Target, a UDP-glucose 4-epimerase from Bacteroidota: MKRVDATDKAKNLIQQLKEKHGDLMFYQAGGCCEGTQPQCFRKGEFYLRYKDVCIGTIEDIEFWVDKDLFEYWKHAHFELDVIDAIGAGGFSLEVPLGKTFKVNYRIFTQDEINLLDEVKLNT

Starting nanobody (VHH), with both chains numbered sequentially: QVQLAESGGGLVQPGGSLRLSCSASGGTFDIYAMGWYRQAPGKQRELVASIWLSPGGMTNYADSVKGRFTISRDNVEKRVYLEMNNLKPEDTAVYYCNAMRIGSFYWGQGTQVTVSS

Modelled complex:
């Protein structure tokens, strides 16, 4: 059972960004405010912190979350989506296109929990 | 909290140059990237340039400024610069410094750049 997936709209945007920038990564930080949206960077741009968690891949792109966010949301499925608006700031690669990535969450069923893919830790 | 201060804006003729500066103060410990947005009258704010403060210092530019603008950094002073060359009337805007921390974004008050005869 995959922990992260994407809408067709998000997959299409990812392909545009791959063509322009090459290899990508996703990172989502924990937080209480408007700055908690997932960010898309070129692979290697963001230095991952100790025990950050890769929850899976979208189109072969790793989706990383901060360790505290993972502890809170480890039983949720992350659906990467896109809105046609500028977010709260930052330097995510979709911003010049007038777009912002977002995540829709749902809680896994008990049957899904028993089948979850293992995560990868940054050590 | 983090405070950003911009300077270097002004009035310049087409083809001219300006250098913007932004300094970060306060709790600057874990700022990972800094950069510039701009907003022209009647338009939405747009990303102009960014630079990572990590080793390597990777940069990104809007297509409209590539080859004319150069972003650079001073990691010790937590300062970034935007060298703007061959300025055009369409570069007229308020330029805002933006800083990225894990989970947070900080904005400066803005500095006006006007490119006019």
């Amino acid at each position: 059972m995959k922990r992260v997936d994407a809408t067709d709209k998000a997959k299409n945007l990812i392909q545009q960004l791959k063509e322009k920038h090459g290899d990508l990564m996703f990172y989502q930080a924990g937080g209480c405010c408007e700055g908690t949206q997932p960010q898309c960077f070129r692979k290697g741009e963001f230095y991952l912190r100790y025990k950050d968690v890769c929850i899976g891949t979208i189109e072969d792109i790793e989706f990383w979350v901060d360790k505290d966010l993972f502890e809170y949301w480890k039983h949720a499925h992350f659906e990467l989506d896109v809105i046609d608006a500028i977010g709260a700031g930052g330097f995510s690669l979709e911003v010049p296109l007038g777009k912002t990535f977002k995540v829709n969450y749902r809680i896994f069923t008990q049957d899904e929990i028993n089948l979850l893919d293992e995560v990868k830790l940054n050590t | 909290q983090v405070q950003l201060a911009e300077s270097g804006g002004g009035l310049v003729q087409p083809g001219g140059s300006l250098r913007l500066s932004c300094s970060a103060s306060g709790g600057t410990f874990d700022i990972y990237a800094m950069g510039w947005y701009r907003q022209a009258p009647g338009k939405q704010r747009e990303l102009v340039a960014s630079i990572w403060l990590s080793p390597g210092g990777m940069t990104n530019y809007a297509d409209s400024v590539k080859g004319r603008f150069t972003i650079s950094r001073d990691n010790v002073e937590k300062r970034v610069y935007l060298e703007m060359n061959n300025l055009k009337p369409e570069d007229t805007a308020v330029y805002y410094c933006n800083a990225m921390r894990i989970g947070s974004f900080y904005w400066g008050q803005g500095t006006q750049v006007t490119v006019s005869s």

Nothing here rests on measurement; every structure and every effect on binding is predicted.

## Mutant 1: F105Q

Binder F105, in CDR3, lies against the target loop A88, G89 and G90. We try F105Q; binding to the target drops sharply, per model. The mutant has no reliable bound structure, and the starting design remains the baseline. Glycine-rich loops expose flat backbone, which a ring probably covers better than a flexible amide does.

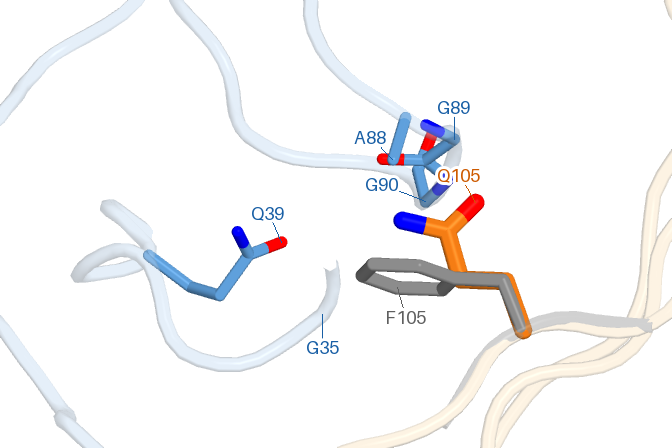
F105Q laid onto the earlier design's pose near target G35, Q39 and A88 to G90, with the old side chain gray, the new one orange and target residues blue. The close-ups each come from a single predicted structure, whose polar contacts are dashed; the text goes by what most predictions agree on, which may be fewer bonds.

## Mutant 2: W52N

Binder W52, in CDR2, touches target F41, E45 and F46 and hydrogen-bonds to E45. If we introduce W52N, the prediction is much looser binding. No dependable pose emerges, and the edit is dropped. Asparagine can donate a hydrogen bond but is likely too small and polar to cover this aromatic patch.

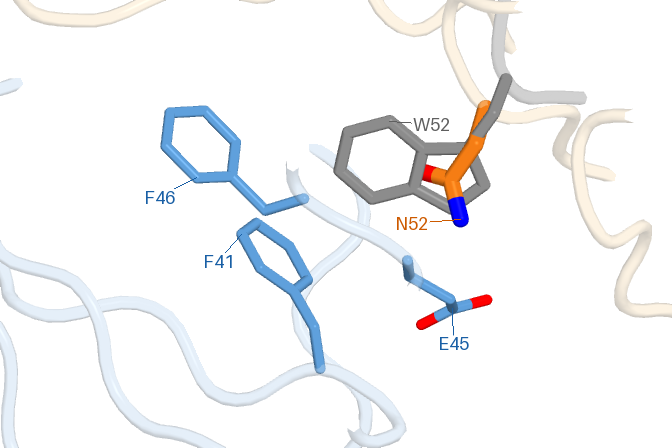
W52N overlaid on the earlier pose, with target F41, E45 and F46.

## Mutant 3: G35N

Binder G35, in CDR1, only grazes target F91. The G35N mutant should bind the target far less avidly than the baseline, and is discarded. Its placement is uncertain, but a side chain here may take up room that F91 needs.

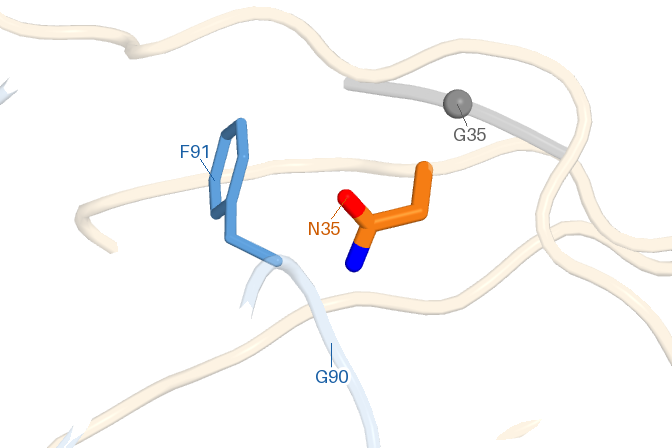
G35N beside target G90 and F91.

## Mutant 4: M58F

Binder M58, in CDR2, rests against target R42 and E45. With M58F on the binder, predicted binding is up, and this mutant becomes the baseline. F58 keeps the E45 contact but not the one with R42, so the contacts do not explain the gain.

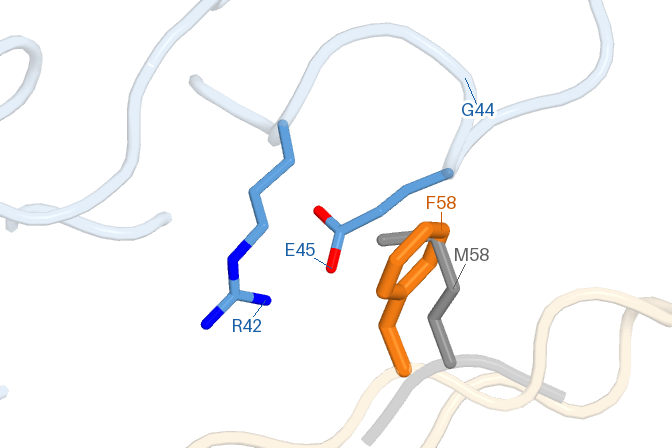
M58F with target R42, G44 and E45.

## Mutant 5: S50R/S104A

Binder S50, in CDR2, meets target F91, while S104, in CDR3, brushes target E34 and G35. Introduced into the binder, S50R/S104A gives a predicted affinity that is badly compromised. The complex cannot be modelled with confidence, and neither edit stays. A long, charged arginine could crowd F91, though the two effects cannot be separated.

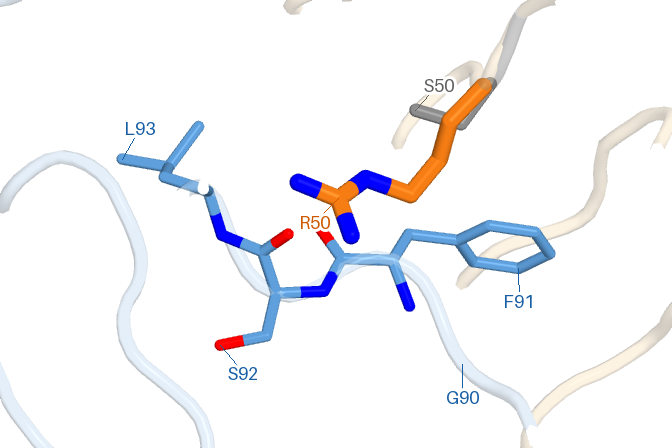
S50R overlaid on the earlier pose, with target G90, F91, S92 and L93.

## Mutant 6: D30W/M100V

Binder D30, in CDR1, has no consistent partner on the target; M100, in CDR3, touches target F41 and F91. Under D30W/M100V, modelled binding is worse, so the baseline stands. W30 finds no partner either, V100 reaches only F91, and the backbone hydrogen bond from binder T59 to target R42 disappears. Valine may be too short to span both rings, although W30 could also contribute.

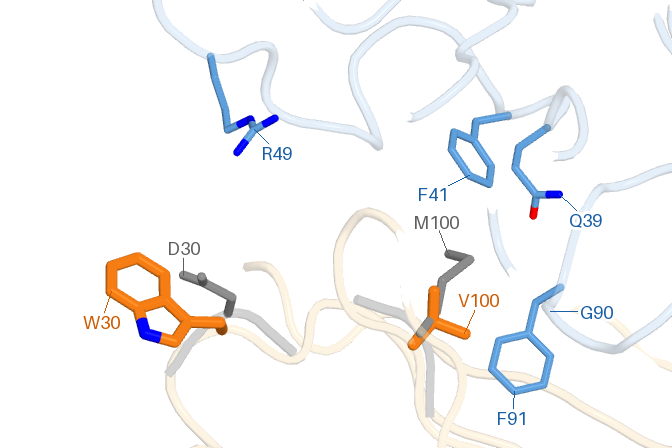
M100V/D30W, with target Q39, F41, R49, G90 and F91.

## Mutant 7: F105Q

In the M58F baseline, binder F105 touches target G35 as well as A88 to G90. We try F105Q on this background; binding again falls steeply, per model. With no trustworthy pose, the edit is set aside. The gain in CDR2 apparently cannot offset the loss of this ring.

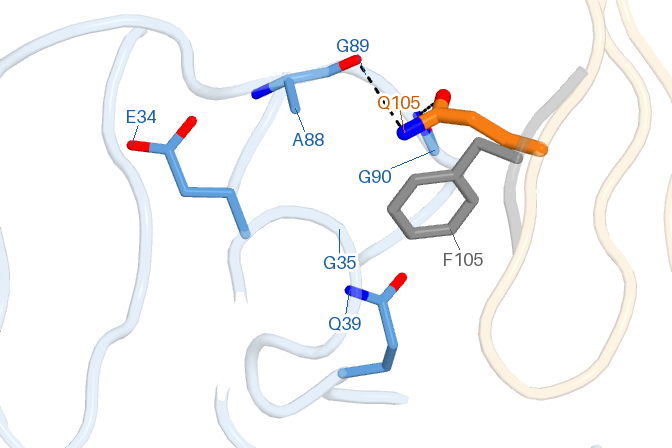
F105Q among target E34, G35, Q39 and A88 to G90.

## Mutant 8: W52A/P55T

Binder W52 covers target F41, E45 and F46, and nearby P55 leans on target Y47. If we introduce W52A/P55T, we expect far looser binding. The model finds no convincing arrangement, and both edits are dropped. Losing the ring fits the W52N result, but replacing proline may also loosen CDR2.

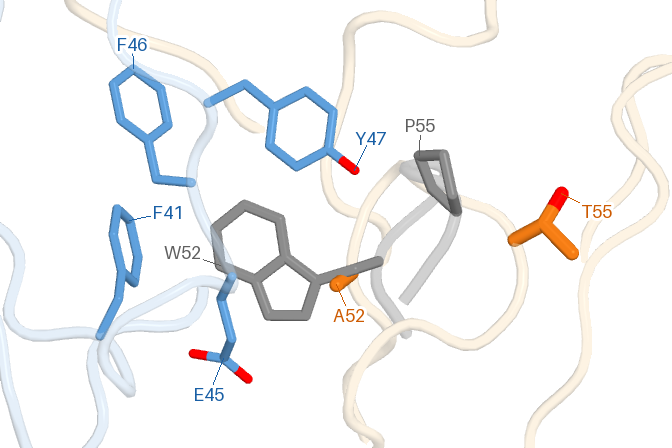
W52A/P55T overlaid on the earlier pose, with target F41, E45, F46 and Y47.

## Mutant 9: F105N

Binder F105 spans target G35 and A88 to G90. The F105N mutant should bind much less avidly than the baseline, and is not kept. Its pose is unresolved. Like glutamine, asparagine probably lacks the broad face these loops favor.

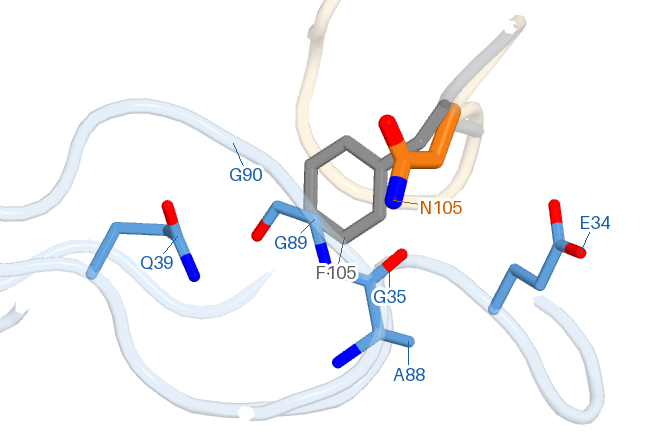
F105N overlaid on the earlier pose, with target E34, G35, Q39 and A88 to G90.

## Mutant 10: S50L

Binder S50 sits against the ring of target F91. With S50L on the binder, computed binding is far down against the baseline, which stays. No credible pose results. Leucine ordinarily suits an aromatic neighbor, so this outcome, together with the mutant carrying S50R, suggests a shortage of space.

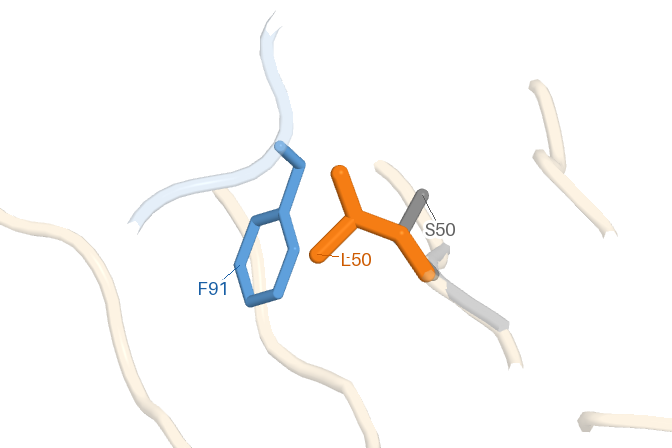
S50L overlaid on the earlier pose, beside target F91.

## Mutant 11: G35A

Binder G35 lies at the fringe of target F91. Introduced into the binder, G35A gives a modelled affinity that is severely compromised. The mutant cannot be placed reliably and is discarded. Even a methyl group seems too much, whether it obstructs F91 or disturbs the nanobody's own structure.

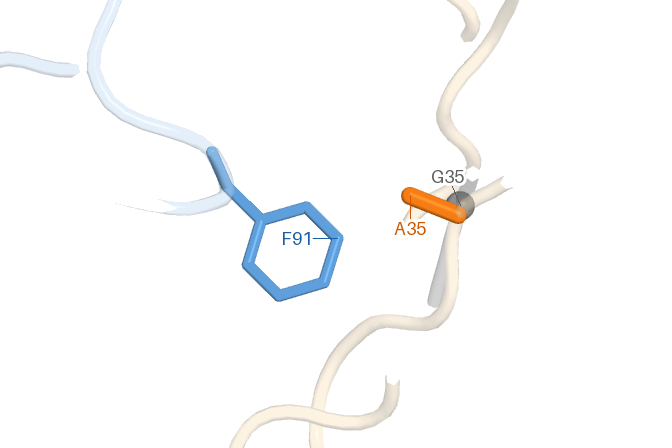
G35A beside target F91.

## Mutant 12: M34S/F105Y

Binder M34, in CDR1, makes marginal contact with target F91, and F105 covers target G35 and A88 to G90. Under M34S/F105Y, predicted binding is worse, and neither edit is carried forward. S34 remains marginal, while Y105 keeps the ring's contacts and adds a hydrogen bond to target Q39. These contacts do not explain the decline. Position 34 usually points into a nanobody's core, so serine might weaken the support for CDR1.

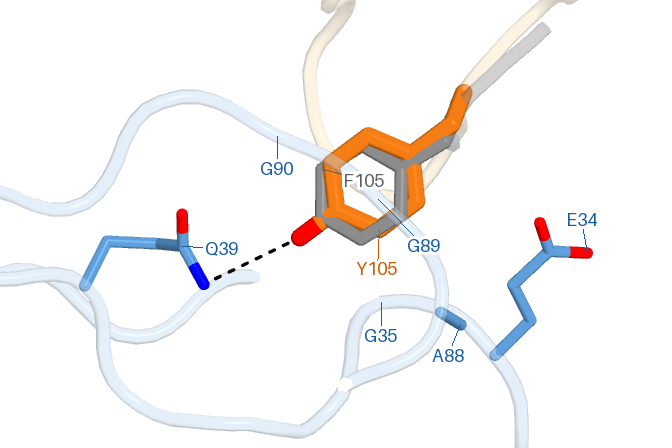
F105Y with target E34, G35, Q39 and A88 to G90.

## Mutant 13: S54L/N98Q

Binder S54, in CDR2, touches target Y47. Binder N98, in CDR3, touches target F91 and hydrogen-bonds to the G90 backbone. We try S54L/N98Q; binding drops, per model, and the baseline is unchanged.

Both positions keep their contacts, Q98 also reaches target G89, and binder Y37 settles against target G90. However, binder T59 loses its hydrogen bond to target R42, and binder M100 leaves target F41. The larger side chains may shift the binder, at a cost not repaid by moving binder K66 away from the like-charged target K20.

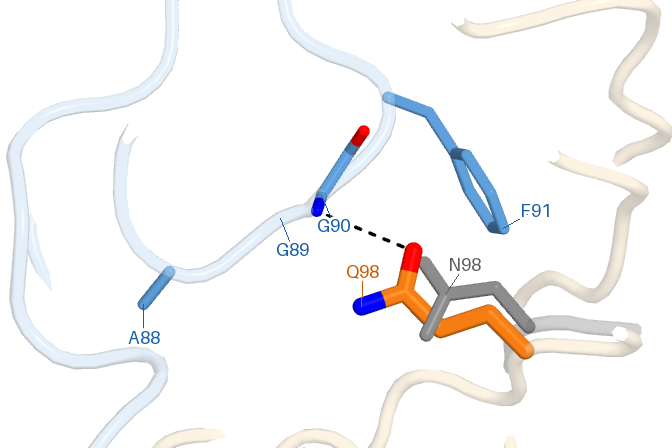
N98Q with target A88, G89, G90 and F91.

## Mutant 14: N98W/S104R

Binder N98 engages target G90 and F91, while S104 skims target E34 and G35. If we introduce N98W/S104R, the forecast is much looser binding. No firm pose is found, and the pair is dropped. Tryptophan may overfill the space beside F91, but the arginine cannot be ruled out.

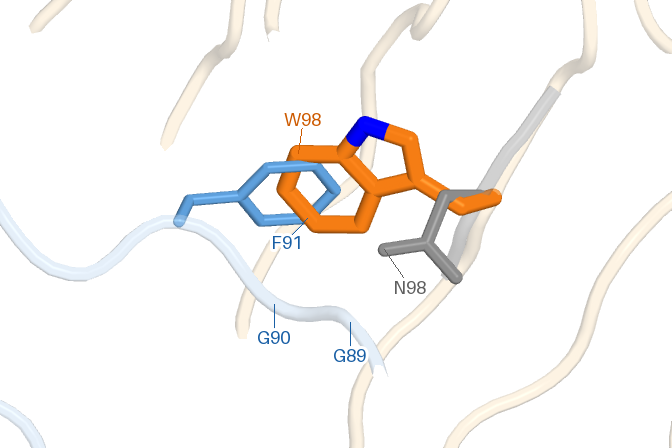
N98W overlaid on the earlier pose, with target G89, G90 and F91.

## Mutant 15: Y32Q/W52F

Binder Y32, in CDR1, touches target F46; W52 contacts target F41, E45 and F46 and hydrogen-bonds to E45. The Y32Q/W52F mutant should bind more avidly than the baseline, and takes its place.

Q32 keeps the F46 contact and adds a hydrogen bond to the target Y47 backbone. F52 retains F41 and E45 but gives up F46 and the hydrogen bond. Elsewhere, binder M100 reaches target F46, binder F58 meets target R42, and binder Y37 closes on target G90. A smaller ring and a new backbone bond may seat the binder more snugly, though neither edit can be credited alone.

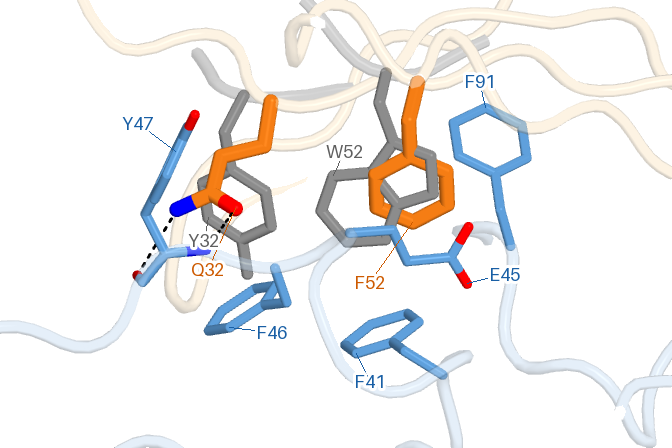
W52F/Y32Q with target F41, E45, F46, Y47 and F91.

## Mutant 16: F105Y

Binder F105 now lies against target Q39 and A88 to G90. With F105Y alone on the binder, predicted binding is roughly flat, so the baseline keeps F105. Y105 covers A88 to G90, touches target E34 and G35, and hydrogen-bonds to Q39 and the G89 backbone. The ring seems to be what matters, with the new bonds perhaps only repaying the water they displace. This points toward M34S in mutant 12, although the background differs.

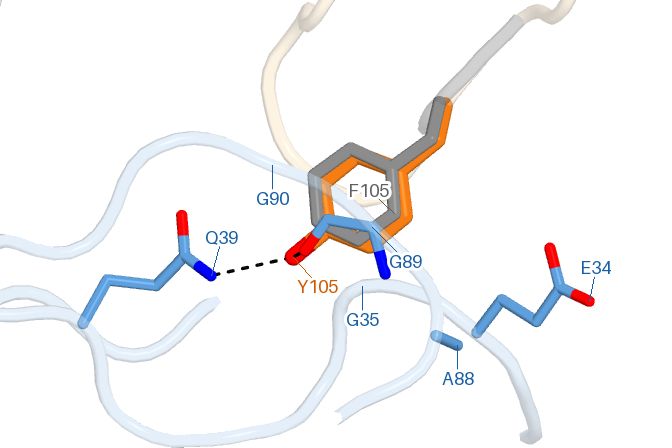
F105Y with target E34, G35, Q39 and A88 to G90.

## Mutant 17: F58K

Binder F58 touches target R42 and E45. Introduced into the binder, F58K gives a predicted affinity that is about conserved, and the baseline keeps F58. K58 lies along R42 and forms a backbone hydrogen bond with E45, while binder K66 moves away from target K20. A ring is apparently not required here, and why methionine fares worse remains unclear.

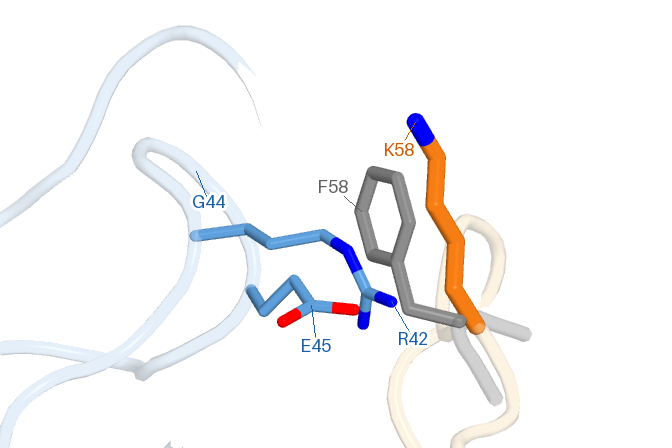
F58K with target R42, G44 and E45.

## Mutant 18: F52W/N98R

Binder F52 contacts target F41 and E45; N98 touches target F91 and bonds to the G90 backbone. Under F52W/N98R, computed binding is far worse, and both edits are dropped.

W52 regains target F46. R98 still touches F91 but trades the G90 bond for a salt bridge with target E34. Binder Y37 and F105 both lose target G89, and binder S54 loses a hydrogen bond to the target E45 backbone. Since earlier baselines accommodate W52, the likelier cause is arginine pushing the glycine-rich loop away, though it is not tested alone.

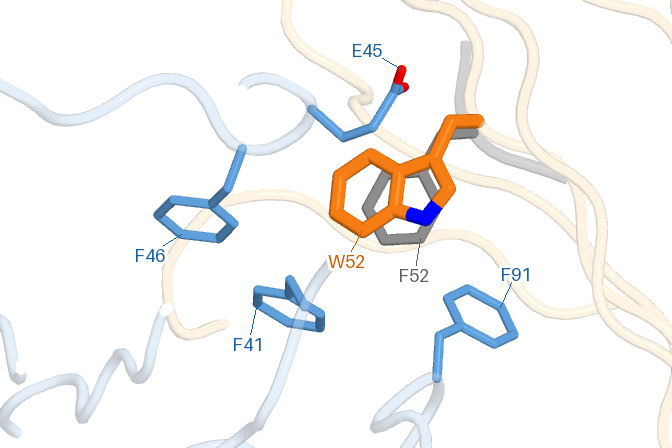
F52W with target F41, E45, F46 and F91.

## Mutant 19: N98A

Binder N98 rests on target F91 and hydrogen-bonds to the G90 backbone. We try N98A; binding holds about steady, per model, and N98 stays. A98 keeps the F91 contact without the bond. Binder F105 and W107 both leave target G89, with F105 gaining F91 and W107 hydrogen-bonding to target E34. The G90 bond thus looks dispensable, and small size may matter more, since every mutant with a larger residue here fares worse, albeit alongside a second edit.

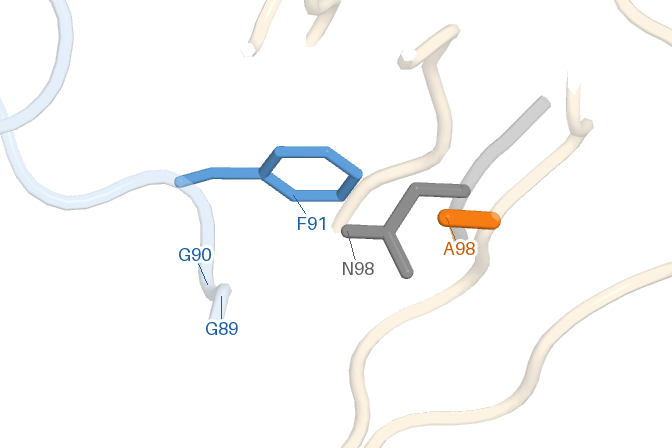
N98A with target G89, G90 and F91.

## What the predictions favor

The best design is mutant 15, which carries Y32Q/W52F/M58F relative to the start: QVQLAESGGGLVQPGGSLRLSCSASGGTFDIQAMGWYRQAPGKQRELVASIFLSPGGFTNYADSVKGRFTISRDNVEKRVYLEMNNLKPEDTAVYYCNAMRIGSFYWGQGTQVTVSS

It is predicted to bind far better than the starting nanobody, with moderate confidence in the modelled interface.

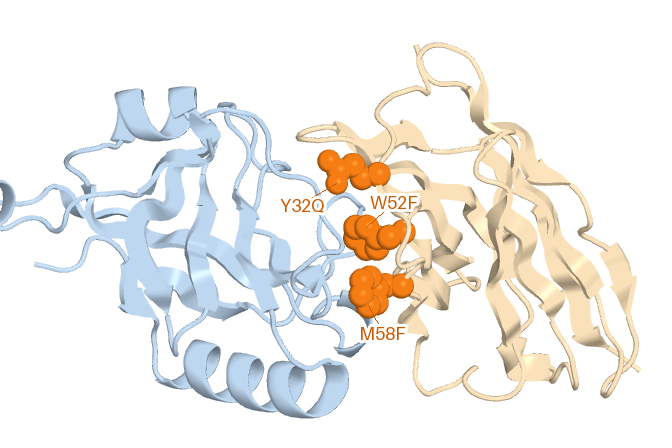
The whole final complex, with the target pale blue, the binder pale orange and the side chains that differ from the start as orange spheres.

The predictions favor leaving room for target F91, which is surrounded by binder A33, L47, S50, N98 and M100. Keep glycine at binder position 35, serine at 50, and a small residue such as asparagine or alanine at 98. The target loop A88 to G90 calls for an aromatic ring at binder position 105, either phenylalanine or tyrosine. Framework Y37 and W107 also meet this loop, but are never varied.

The target patch of F41, E45, F46 and Y47 favors a ring at binder position 52, best as phenylalanine paired with Q32, which bonds to the Y47 backbone. Binder M100 links F41 and F46 to F91, and its reach is probably useful. Binder position 58, beside target R42 and E45, accepts phenylalanine or lysine.

Avoid added bulk around target F91 and small or amide side chains in place of the rings at binder positions 52 and 105. An extra hydrogen bond or salt bridge does not by itself improve predicted binding.